The target was a PadR family transcriptional regulator from Euryarchaeota, one of a widespread group of DNA-binding proteins. Its binding site was largely helical, with exposed aromatic side chains bordered by polar and positively charged ones.

Target sequence: MRDHKHQGRGFLSFLILWMLRNDKMNGSEITDEMEKRKGRRFSPGTIYPVLKKLKDKGLIIDDEEKRYSLTEKGKKELIIRIDNFFKSFHDLEEMRKYRNDYEQ

The binder was a nanobody, which started from this sequence: QVQLQESGGGLVQPGGSLRLSCAASGFTFGDRVMSWVRQAPGEGREWVSSILEVLGIIYYDDSVKGRFTIARDNVKNTLYLLMDSLKSDDTAVYYCTTGEFSDYGYVVRPVWGQGTQVTVSS

Computed backbone of the complex, before any changes:
């Protein structure tokens, strides 16, 4: 992700994977929940391309009722992204330990 | 420019309470991860709590669960840490920090406050 103009959209795919972690949701439900969480409503022109990309990557699948859910690949990807969040704090911890070796 | 400023620290007796504040200037919280980190004398920095509101995630370190509460006030652009049932082990400099949450889960481009001292002693 390199487009600074769209920073407010920067983790929509993560957020969708997270919302689907325990439930199936159709596109309208995803849009409504996204609005609740982000404080603004995203258009279908924003949400559905993200859903299509996730589906094309095999991370989500829809059923005959147009409800989306995580595939096994999608669950693994979500776990990787969650681990990256915790790594951000693990790396900070390692940096602190290294710096402490030099005494302030 | 982009700054975080902590306040509300002080000296308090064991069992007491404090409310720390972290005022942001030069930016709004938005979808950022907002965190409290503390550093006790002679020790490394310890992750205390984080809030990522858009995911509905609030994290507390086990040592503070049930005693500390993190909260954001988006109107005042201020992060809080409500600390109850304070113990001597909570004595530390408390830092407010924020970073951008990426689509792949990393927290990047951190901004740190200068810290506020909390001392719990009888």
């Amino acid at each position: 992700m390199r487009d600074h103009k769209h920073q407010g959209r920067g983790f929509l795919s993560f957020l969708i994977l997270w919302m689907l972690r325990n439930d199936k949701m159709n596109g309208s439900e995803i849009t409504d929940e996204m609005e609740k969480r982000k404080g603004r409503r995203f258009s279908p022109g924003t949400i559905y391309p993200v859903l299509k990309k996730l589906k094309d990557k095999g991370l989500i699948i829809d059923d005959e009722e147009k409800r989306y859910s995580l595939t096994e690949k999608g669950k693994k990807e979500l776990i990787i992204r969650i681990d990256n969040f915790f790594k951000s704090f693990h790396d900070l911890e390692e940096m602190r330990k290294y710096r402490n070796d030099y005494e302030q | 420019q982009v700054q975080l400023q902590e306040s509300g620290g002080g000296l308090v007796q064991p069992g007491g309470s404090l409310r720390l504040s972290c005022a942001a200037s030069g930016f709004t919280f938005g979808d950022r991860v907002m965190s409290w980190v503390r550093q006790a004398p002679g020790e490394g920095r310890e992750w205390v709590s984080s809030i990522l509101e858009v995911l509905g995630i609030i994290y507390y370190d086990d040592s503070v669960k049930g005693r500390f509460t993190i909260a954001r006030d988006n109107v005042k652009n201020t992060l809080y840490l409500l600390m109850d049932s304070l113990k001597s082990d909570d004595t530390a400099v408390y830092y407010c920090t924020t970073g951008e949450f990426s689509d792949y889960g990393y927290v990047v481009r951190p901004v740190w406050g200068q810290g506020t001292q909390v001392t719990v002693s009888s």

Residues are numbered sequentially along each chain, not by an antibody scheme. All structures and outcomes here were computed, and none was measured.

In the starting model, the nanobody's CDR2 loop lay against the target's Phe11, Phe14, Leu15 and Trp18. CDR3 reached from the target's Gly10 region across to the helix carrying Arg81, Asn84, Phe85 and Ser88, while CDR1 and the framework added contacts nearby. Each trial mutated the running best, initially this starting design, and was compared with it.

The first trial was D103Y in CDR3. The binder's Asp103 had rested against the target's Gly10 and Phe11, hydrogen-bonded to Ser13 and the backbone of Ser13 and Phe14, and formed a salt bridge with Arg81. The predicted effect was strongly negative, and the variant could not be placed reliably on the target. A small carboxylate suits the exposed backbone amides at the start of a helix, and a bulky, neutral ring probably could not substitute.

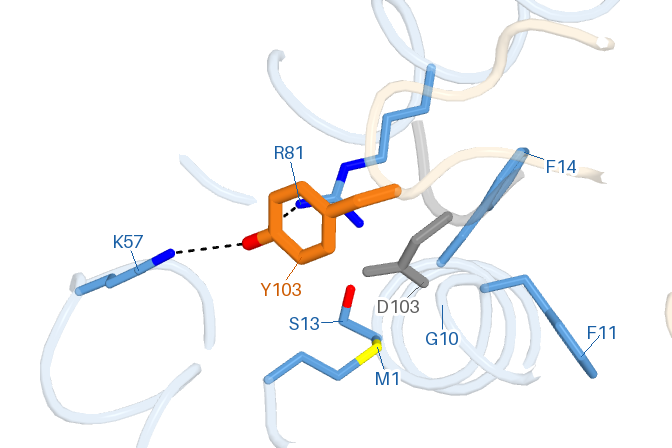
D103Y beside the target's Phe11, Ser13, Phe14 and Arg81, with the old side chain gray, the new one orange and target residues blue. Only one of the repeated predictions is pictured each time, with dashes for its possible hydrogen bonds; only those that persist from model to model count as bonds in the text.

Further along CDR3, Y106R replaced a tyrosine that both leaned on and hydrogen-bonded to the target's Asn84. This had a negative predicted effect. No dependable structure emerged, but a flexible, charged arginine may have been a poor replacement for a flat ring lying against the helix.

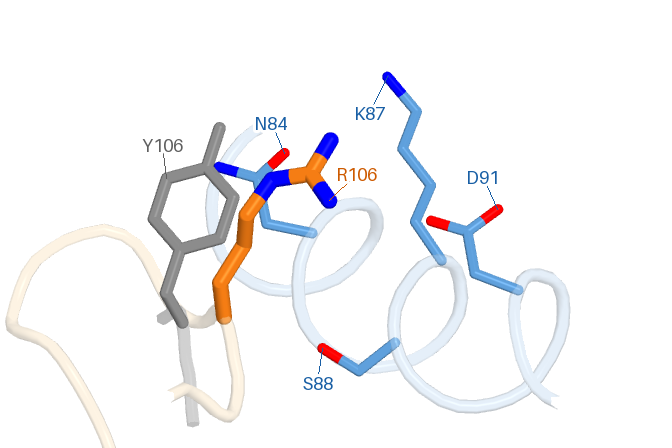
Y106R with the target's Asn84, Lys87, Ser88 and Asp91.

In CDR2, L55M changed a leucine nestled against the target's Phe14, Leu15 and Trp18, with backbone hydrogen bonds to Trp18 and Arg37. The predicted effect was neutral, so leucine stayed. Methionine reproduced all of those contacts, as might be expected of a hydrophobic side chain of similar size.

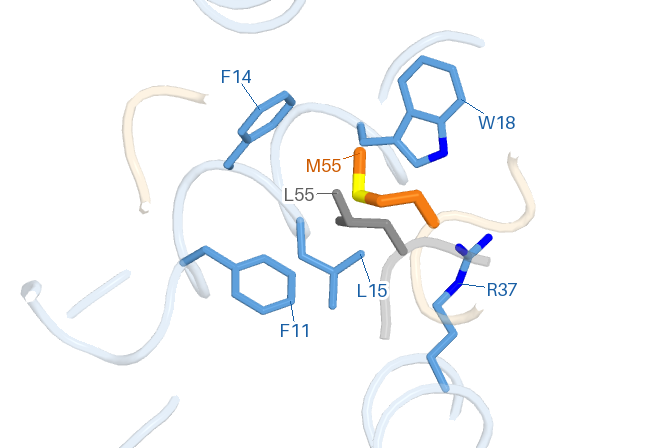
L55M among the target's Phe14, Leu15, Trp18 and Arg37.

I57L rearranged the branching of a CDR2 side chain that sat against the target's Trp18. The prediction was essentially unchanged, and the mutation was not kept. Leucine still met Trp18, suggesting that either isomer could cover the ring. Elsewhere, the binder's Asp103 gained a hydrogen bond to the backbone of the target's Leu12, while the binder's Leu55 lost touch with the target's Leu15.

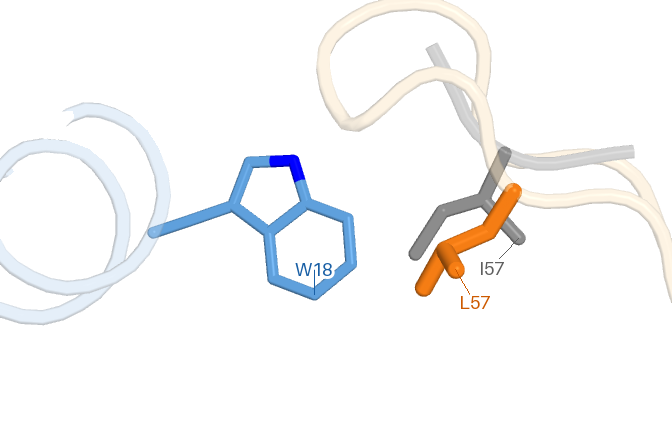
I57L next to the target's Trp18.

The next trial paired V33W in CDR1 with F101Y in CDR3. Both original residues touched the target's Phe85, and the phenylalanine also reached its Phe11 and Phe14. Together the mutations had a strongly negative predicted effect, leaving no trustworthy model of the complex. Tryptophan may have crowded this aromatic cluster, or the tyrosine hydroxyl may have been buried without a partner. The trial could not separate the two.

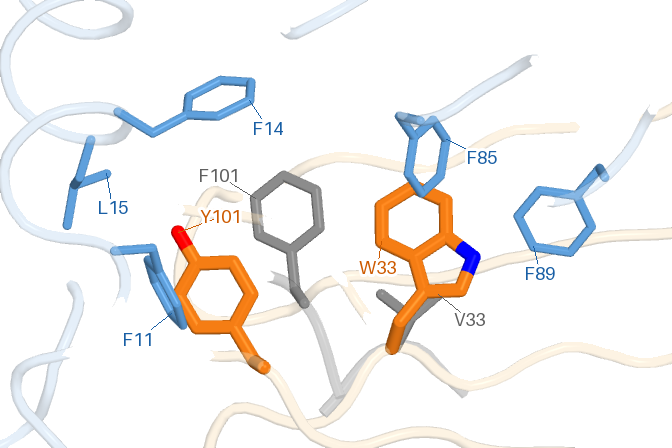
V33W and F101Y laid onto the earlier design's pose, near the target's Phe11, Phe14 and Phe85.

Y104G removed a CDR3 ring that lay along the target's Arg81, at a position whose backbone hydrogen-bonded to the target's Asn84. The predicted effect was neutral, and the running best stood. Glycine gave up the packing but kept the backbone bond, and the binder's Glu100 picked up a hydrogen bond to the target's Gln7. The main chain seemed to matter more here than the ring.

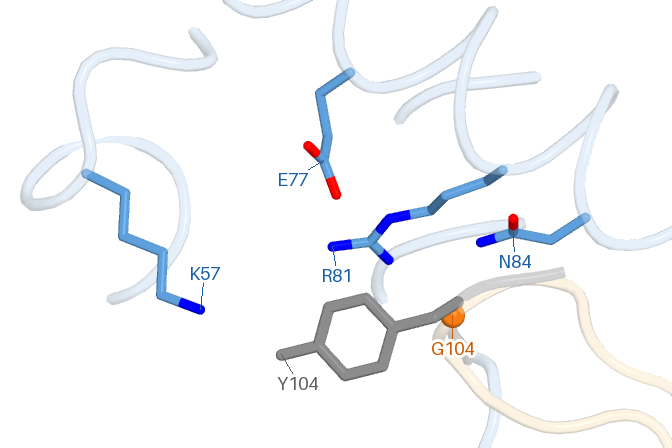
Y104G with the target's Lys57, Glu77, Arg81 and Asn84.

S35V and V107Y came together. The binder's Ser35, in CDR1, only grazed the target's Phe89, whereas its Val107, in CDR3, pressed against the target's Phe85 and Ser88 and made a backbone hydrogen bond to the latter. The predicted effect was negative by a wide margin, and the binding geometry was uncertain. Tyrosine may have been too large for its place against the helix, though the loss of the serine could also have contributed.

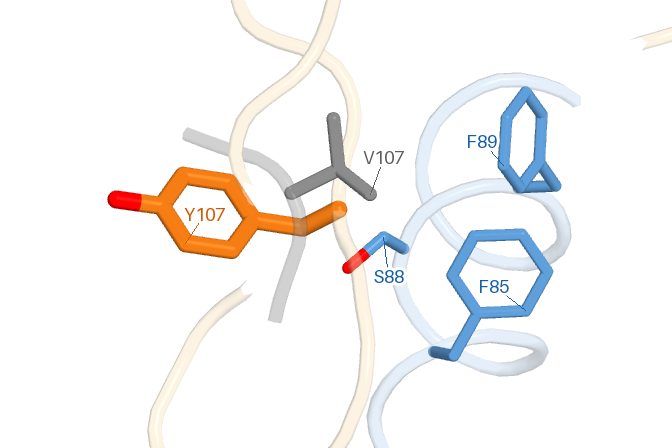
V107Y laid onto the earlier design's pose, beside the target's Phe85, Ser88 and Phe89.

V54K altered a CDR2 valine that contacted the target's Phe11, Arg37 and Lys38 and hydrogen-bonded to Arg37 through its backbone. Its predicted effect was negative. With no reliable placement to inspect, a plausible reading is that lysine brought positive charge too near the target's own while weakening the hydrophobic contact with Phe11.

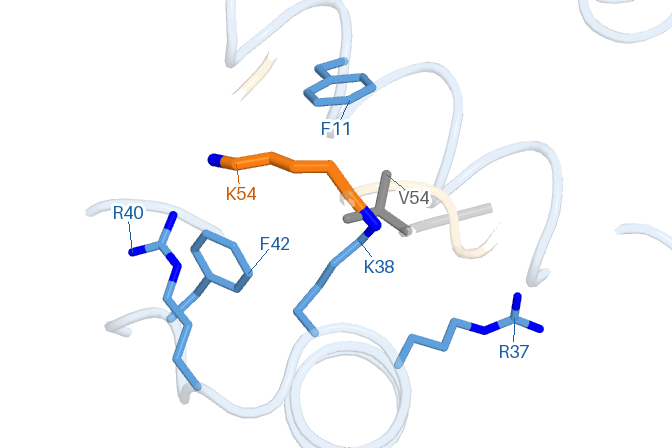
V54K near the target's Phe11, Arg37, Lys38 and Arg40.

D103F returned to the binder aspartate that linked the target's Ser13 and Phe14 backbone with its Arg81. The predicted effect was strongly negative, and no convincing complex was modelled. Phenylalanine's side chain offers neither hydrogen bonds nor charge. Taken with the tyrosine result, this suggested a polar niche, despite the aromatic residues around it.

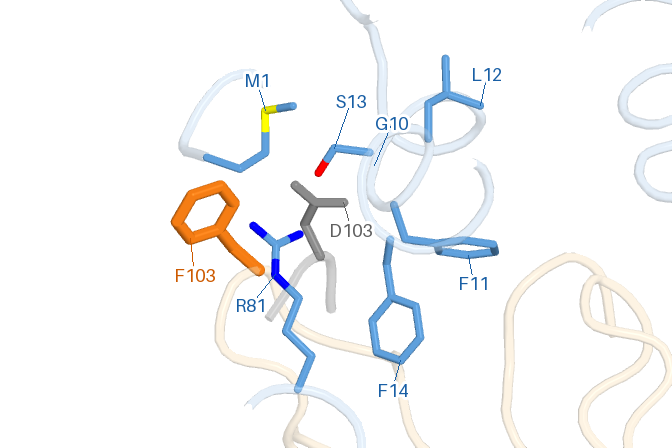
D103F laid onto the earlier design's pose, among the target's Phe11, Ser13, Phe14 and Arg81.

I57N put an amide in place of the CDR2 isoleucine that covered the target's Trp18. The predicted effect came out negative, with the nanobody's position left unclear. Since leucine had been tolerated here, the likely problem was polarity: asparagine is costly to take out of water and offers an indole ring little hydrophobic surface.

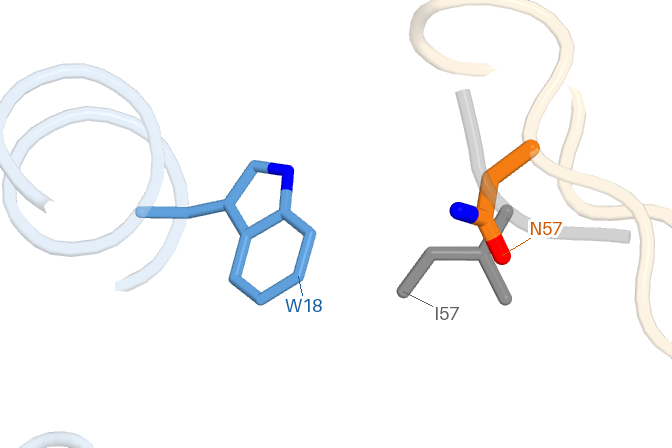
I57N laid onto the earlier design's pose, beside the target's Trp18.

G56S and G105A gave side chains to two binder glycines. Gly56, in CDR2, just brushed the target's Arg37, while Gly105, in CDR3, shared a main-chain hydrogen bond with the target's Phe85. The pair produced a large negative predicted effect and no dependable structure. Even a methyl group might have prevented CDR3's close approach to the helix, but either glycine could also have allowed a backbone turn that other residues resist.

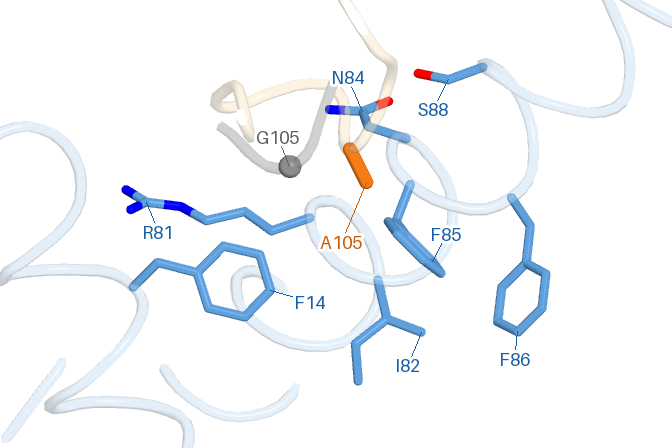
G105A laid onto the earlier design's pose, near the target's Arg81, Asn84 and Phe85.

S102T added a methyl group to a CDR3 serine that made only glancing contact with the target's Phe11 and Phe14. The predicted effect was positive, and the variant became the running best. Threonine itself merely skimmed the target's Gly10 and Phe14. The binder's framework Val37 gained contact with the target's Phe89, while its Val54 lost the target's Lys38 and its Leu55 lost the backbone bond to the target's Trp18. These contacts did not explain the gain, although a branched threonine might have steadied the loop.

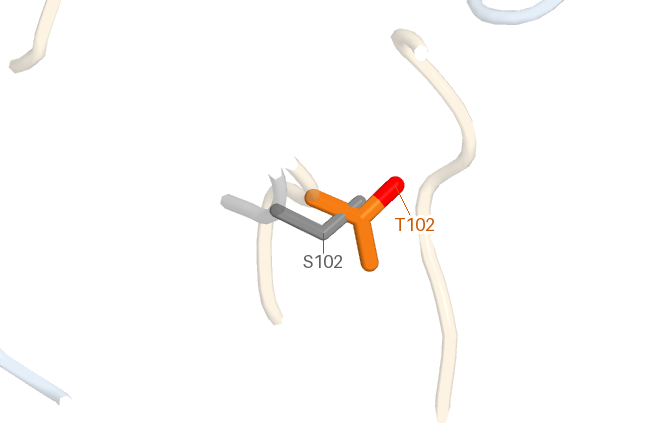
S102T, with no target residue close enough to be drawn.

On that background, D31Q was combined with V54W. The binder's Asp31, in CDR1, had formed a salt bridge with the target's Lys38, and its Val54 had touched the target's Phe11. The predicted effect was negative. Both new side chains lay against Phe11, and tryptophan also reached Lys38, but the salt bridge was gone. Extra packing may not have repaid the lost charge pair, or tryptophan may simply have fitted awkwardly.

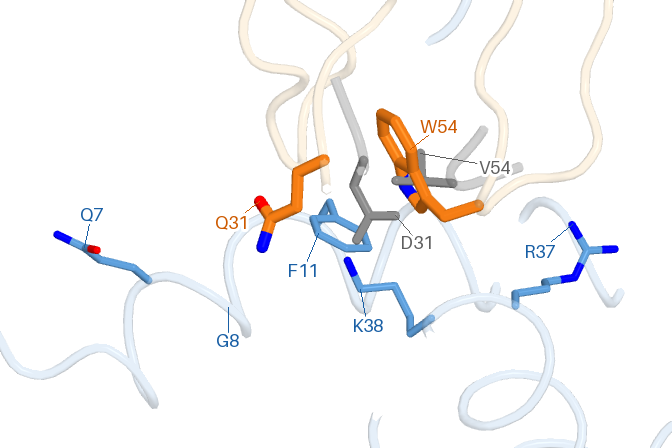
D31Q and V54W near the target's Phe11, Arg37 and Lys38, with the old binder laid onto the new pose.

D31E and D103E lengthened two binder aspartates without changing their charge. The first paired with the target's Lys38, and the second bonded to the target's Ser13, Arg81 and the backbone from Leu12 to Phe14. The predicted effect was strongly negative. Glu31 touched the target's Phe11 but made no salt bridge, and Glu103 retained only contact with the target's Gly10 and a backbone bond to its Arg81. Framework and loop contacts around the target's Phe89 also changed. Neither mutation was isolated, but the lost network suggested that reach mattered as well as charge.

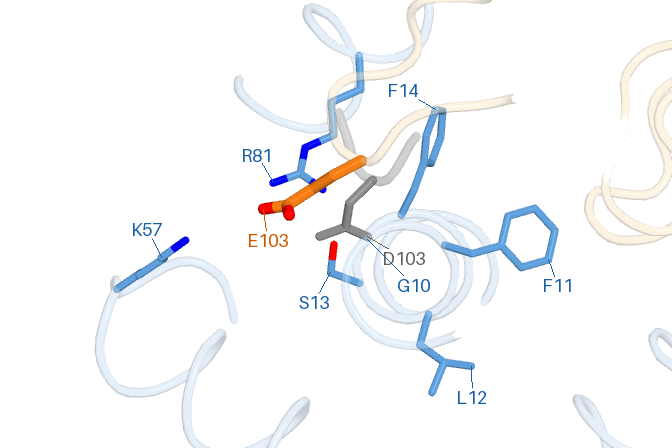
D103E with the target's Gly10, Leu12, Ser13, Phe14 and Arg81.

I57L was then tried alongside F101V. The binder's Ile57 had rested on the target's Trp18, and its Phe101 on the target's Phe14 and Phe85. This combination had a positive predicted effect, and both mutations joined S102T in the running best. The nanobody shifted, with Val101 meeting the target's Phe11, Phe14 and Phe85 and Leu57 lightly touching Phe85. CDR2's backbone bonds rearranged too, now linking Val54 to the target's Arg37 and Leu55 to its Trp18. A smaller residue may have let the aromatic cluster settle closer. I57L alone had been neutral, which pointed toward F101V, though that comparison predated S102T.

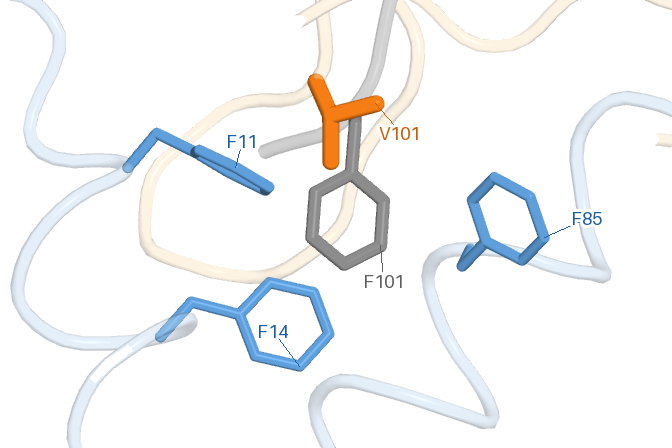
F101V among the target's Phe11, Phe14 and Phe85.

V54I and E100R followed. The binder's Val54 now contacted the target's Phe11, Arg37 and Lys38, while Glu100 in CDR3 had no consistent partner. The predicted effect was neutral, and neither was carried forward. In a shifted pose, isoleucine kept valine's contacts and added the target's Leu15, while arginine found no lasting contact either. Touching more of the target evidently did not guarantee a better prediction.

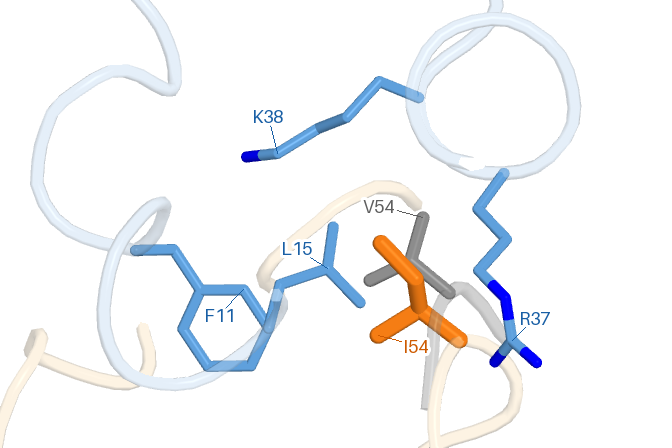
V54I beside the target's Phe11, Leu15, Arg37 and Lys38.

V101I added one carbon to the binder valine seated among the target's Phe11, Phe14 and Phe85. Here the predicted effect was negative. Isoleucine kept Phe11 and Phe14 but lost Phe85, which both valine and phenylalanine had reached. Shape, more than size alone, probably determined whether this position could bridge the cluster.

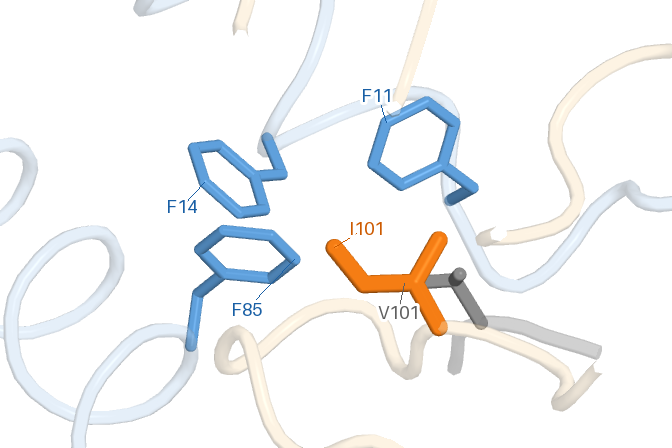
V101I with the target's Phe11, Phe14 and Phe85.

Y106L and V107Y changed neighbors in CDR3. Tyr106 had packed against and hydrogen-bonded to the target's Asn84, while Val107 had contacted the target's Phe85, Ser88 and Phe89. Their joint predicted effect was strongly negative. The pose moved, leucine touched Asn84 without a hydrogen bond, and the new tyrosine held Ser88 and Phe89 but missed Phe85. Either loss could have mattered. Both trials containing V107Y fared very poorly, but it was never tested alone.

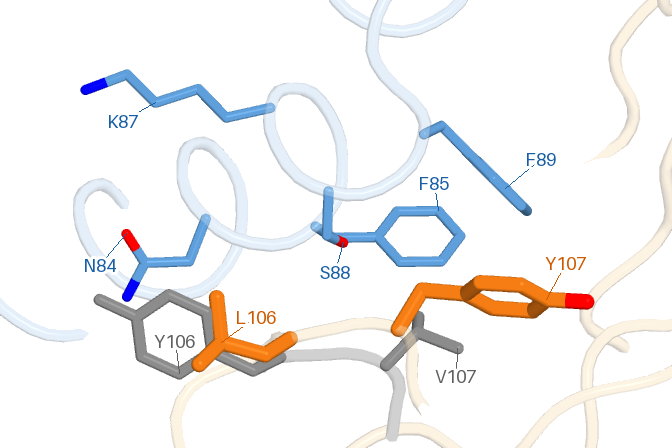
Y106L and V107Y along the target's Asn84, Phe85, Ser88 and Phe89.

L55M was revisited on the current running best, where the leucine touched the target's Phe14, Leu15 and Trp18 and made a backbone bond to Trp18. The predicted effect was positive, and the mutation was kept. Methionine preserved the Phe14 and Trp18 interactions and exchanged Leu15 for Phe11. The same mutation had been neutral in the starting design, so the intervening changes may have opened space that a flexible, unbranched chain could use.

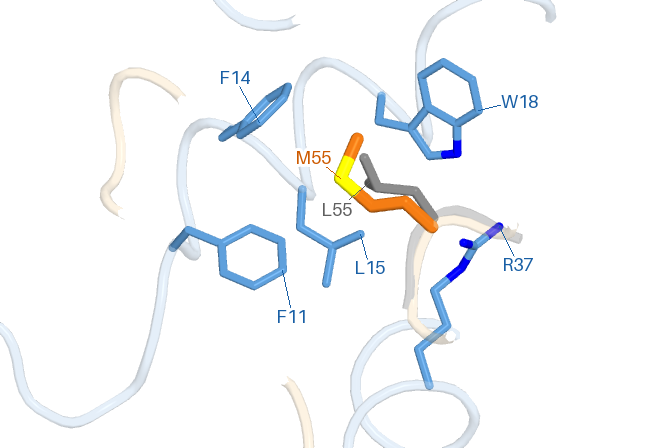
L55M among the target's Phe11, Phe14, Leu15 and Trp18.

The best design overall carried L55M, I57L, F101V and S102T. It ranked far above the start in predicted binding, and its interface was modelled with confidence.

Final sequence: QVQLQESGGGLVQPGGSLRLSCAASGFTFGDRVMSWVRQAPGEGREWVSSILEVMGLIYYDDSVKGRFTIARDNVKNTLYLLMDSLKSDDTAVYYCTTGEVTDYGYVVRPVWGQGTQVTVSS

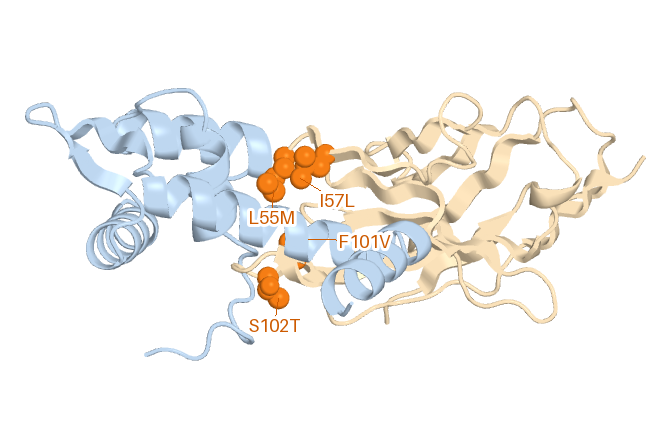
The whole final complex, with the target pale blue, the binder pale orange and the side chains that differ from the start as orange spheres.

The predictions favored a binder that met this target's aromatic patch, made of Phe11, Phe14, Trp18 and Phe85, with moderately sized hydrophobic side chains. On the nanobody, that meant valine at 101, valine or isoleucine at 54, leucine or isoleucine at 57 and, once the other changes were in place, methionine at 55. The binder's Val33, Leu52 and Val107 also covered the target's Phe85, while its Trp47 and Tyr59 met the target's Phe89. Threonine was preferred to serine at 102, for reasons the contacts left open.

Around that patch, the predictions favored precisely placed polar groups on the binder: Asp103 at the helix start by the target's Leu12 and Ser13, Asp31 opposite the target's Lys38, Tyr106 on the target's Asn84, and Gly105 close to the backbone of the target's Phe85. They disfavored aromatic rings at binder position 103, lysine at 54, arginine at 106, asparagine at 57 and isoleucine at 101. Paired mutations also argued, less decisively, against lengthening the aspartates, replacing the loop glycines or putting large rings at 33, 54 and 107.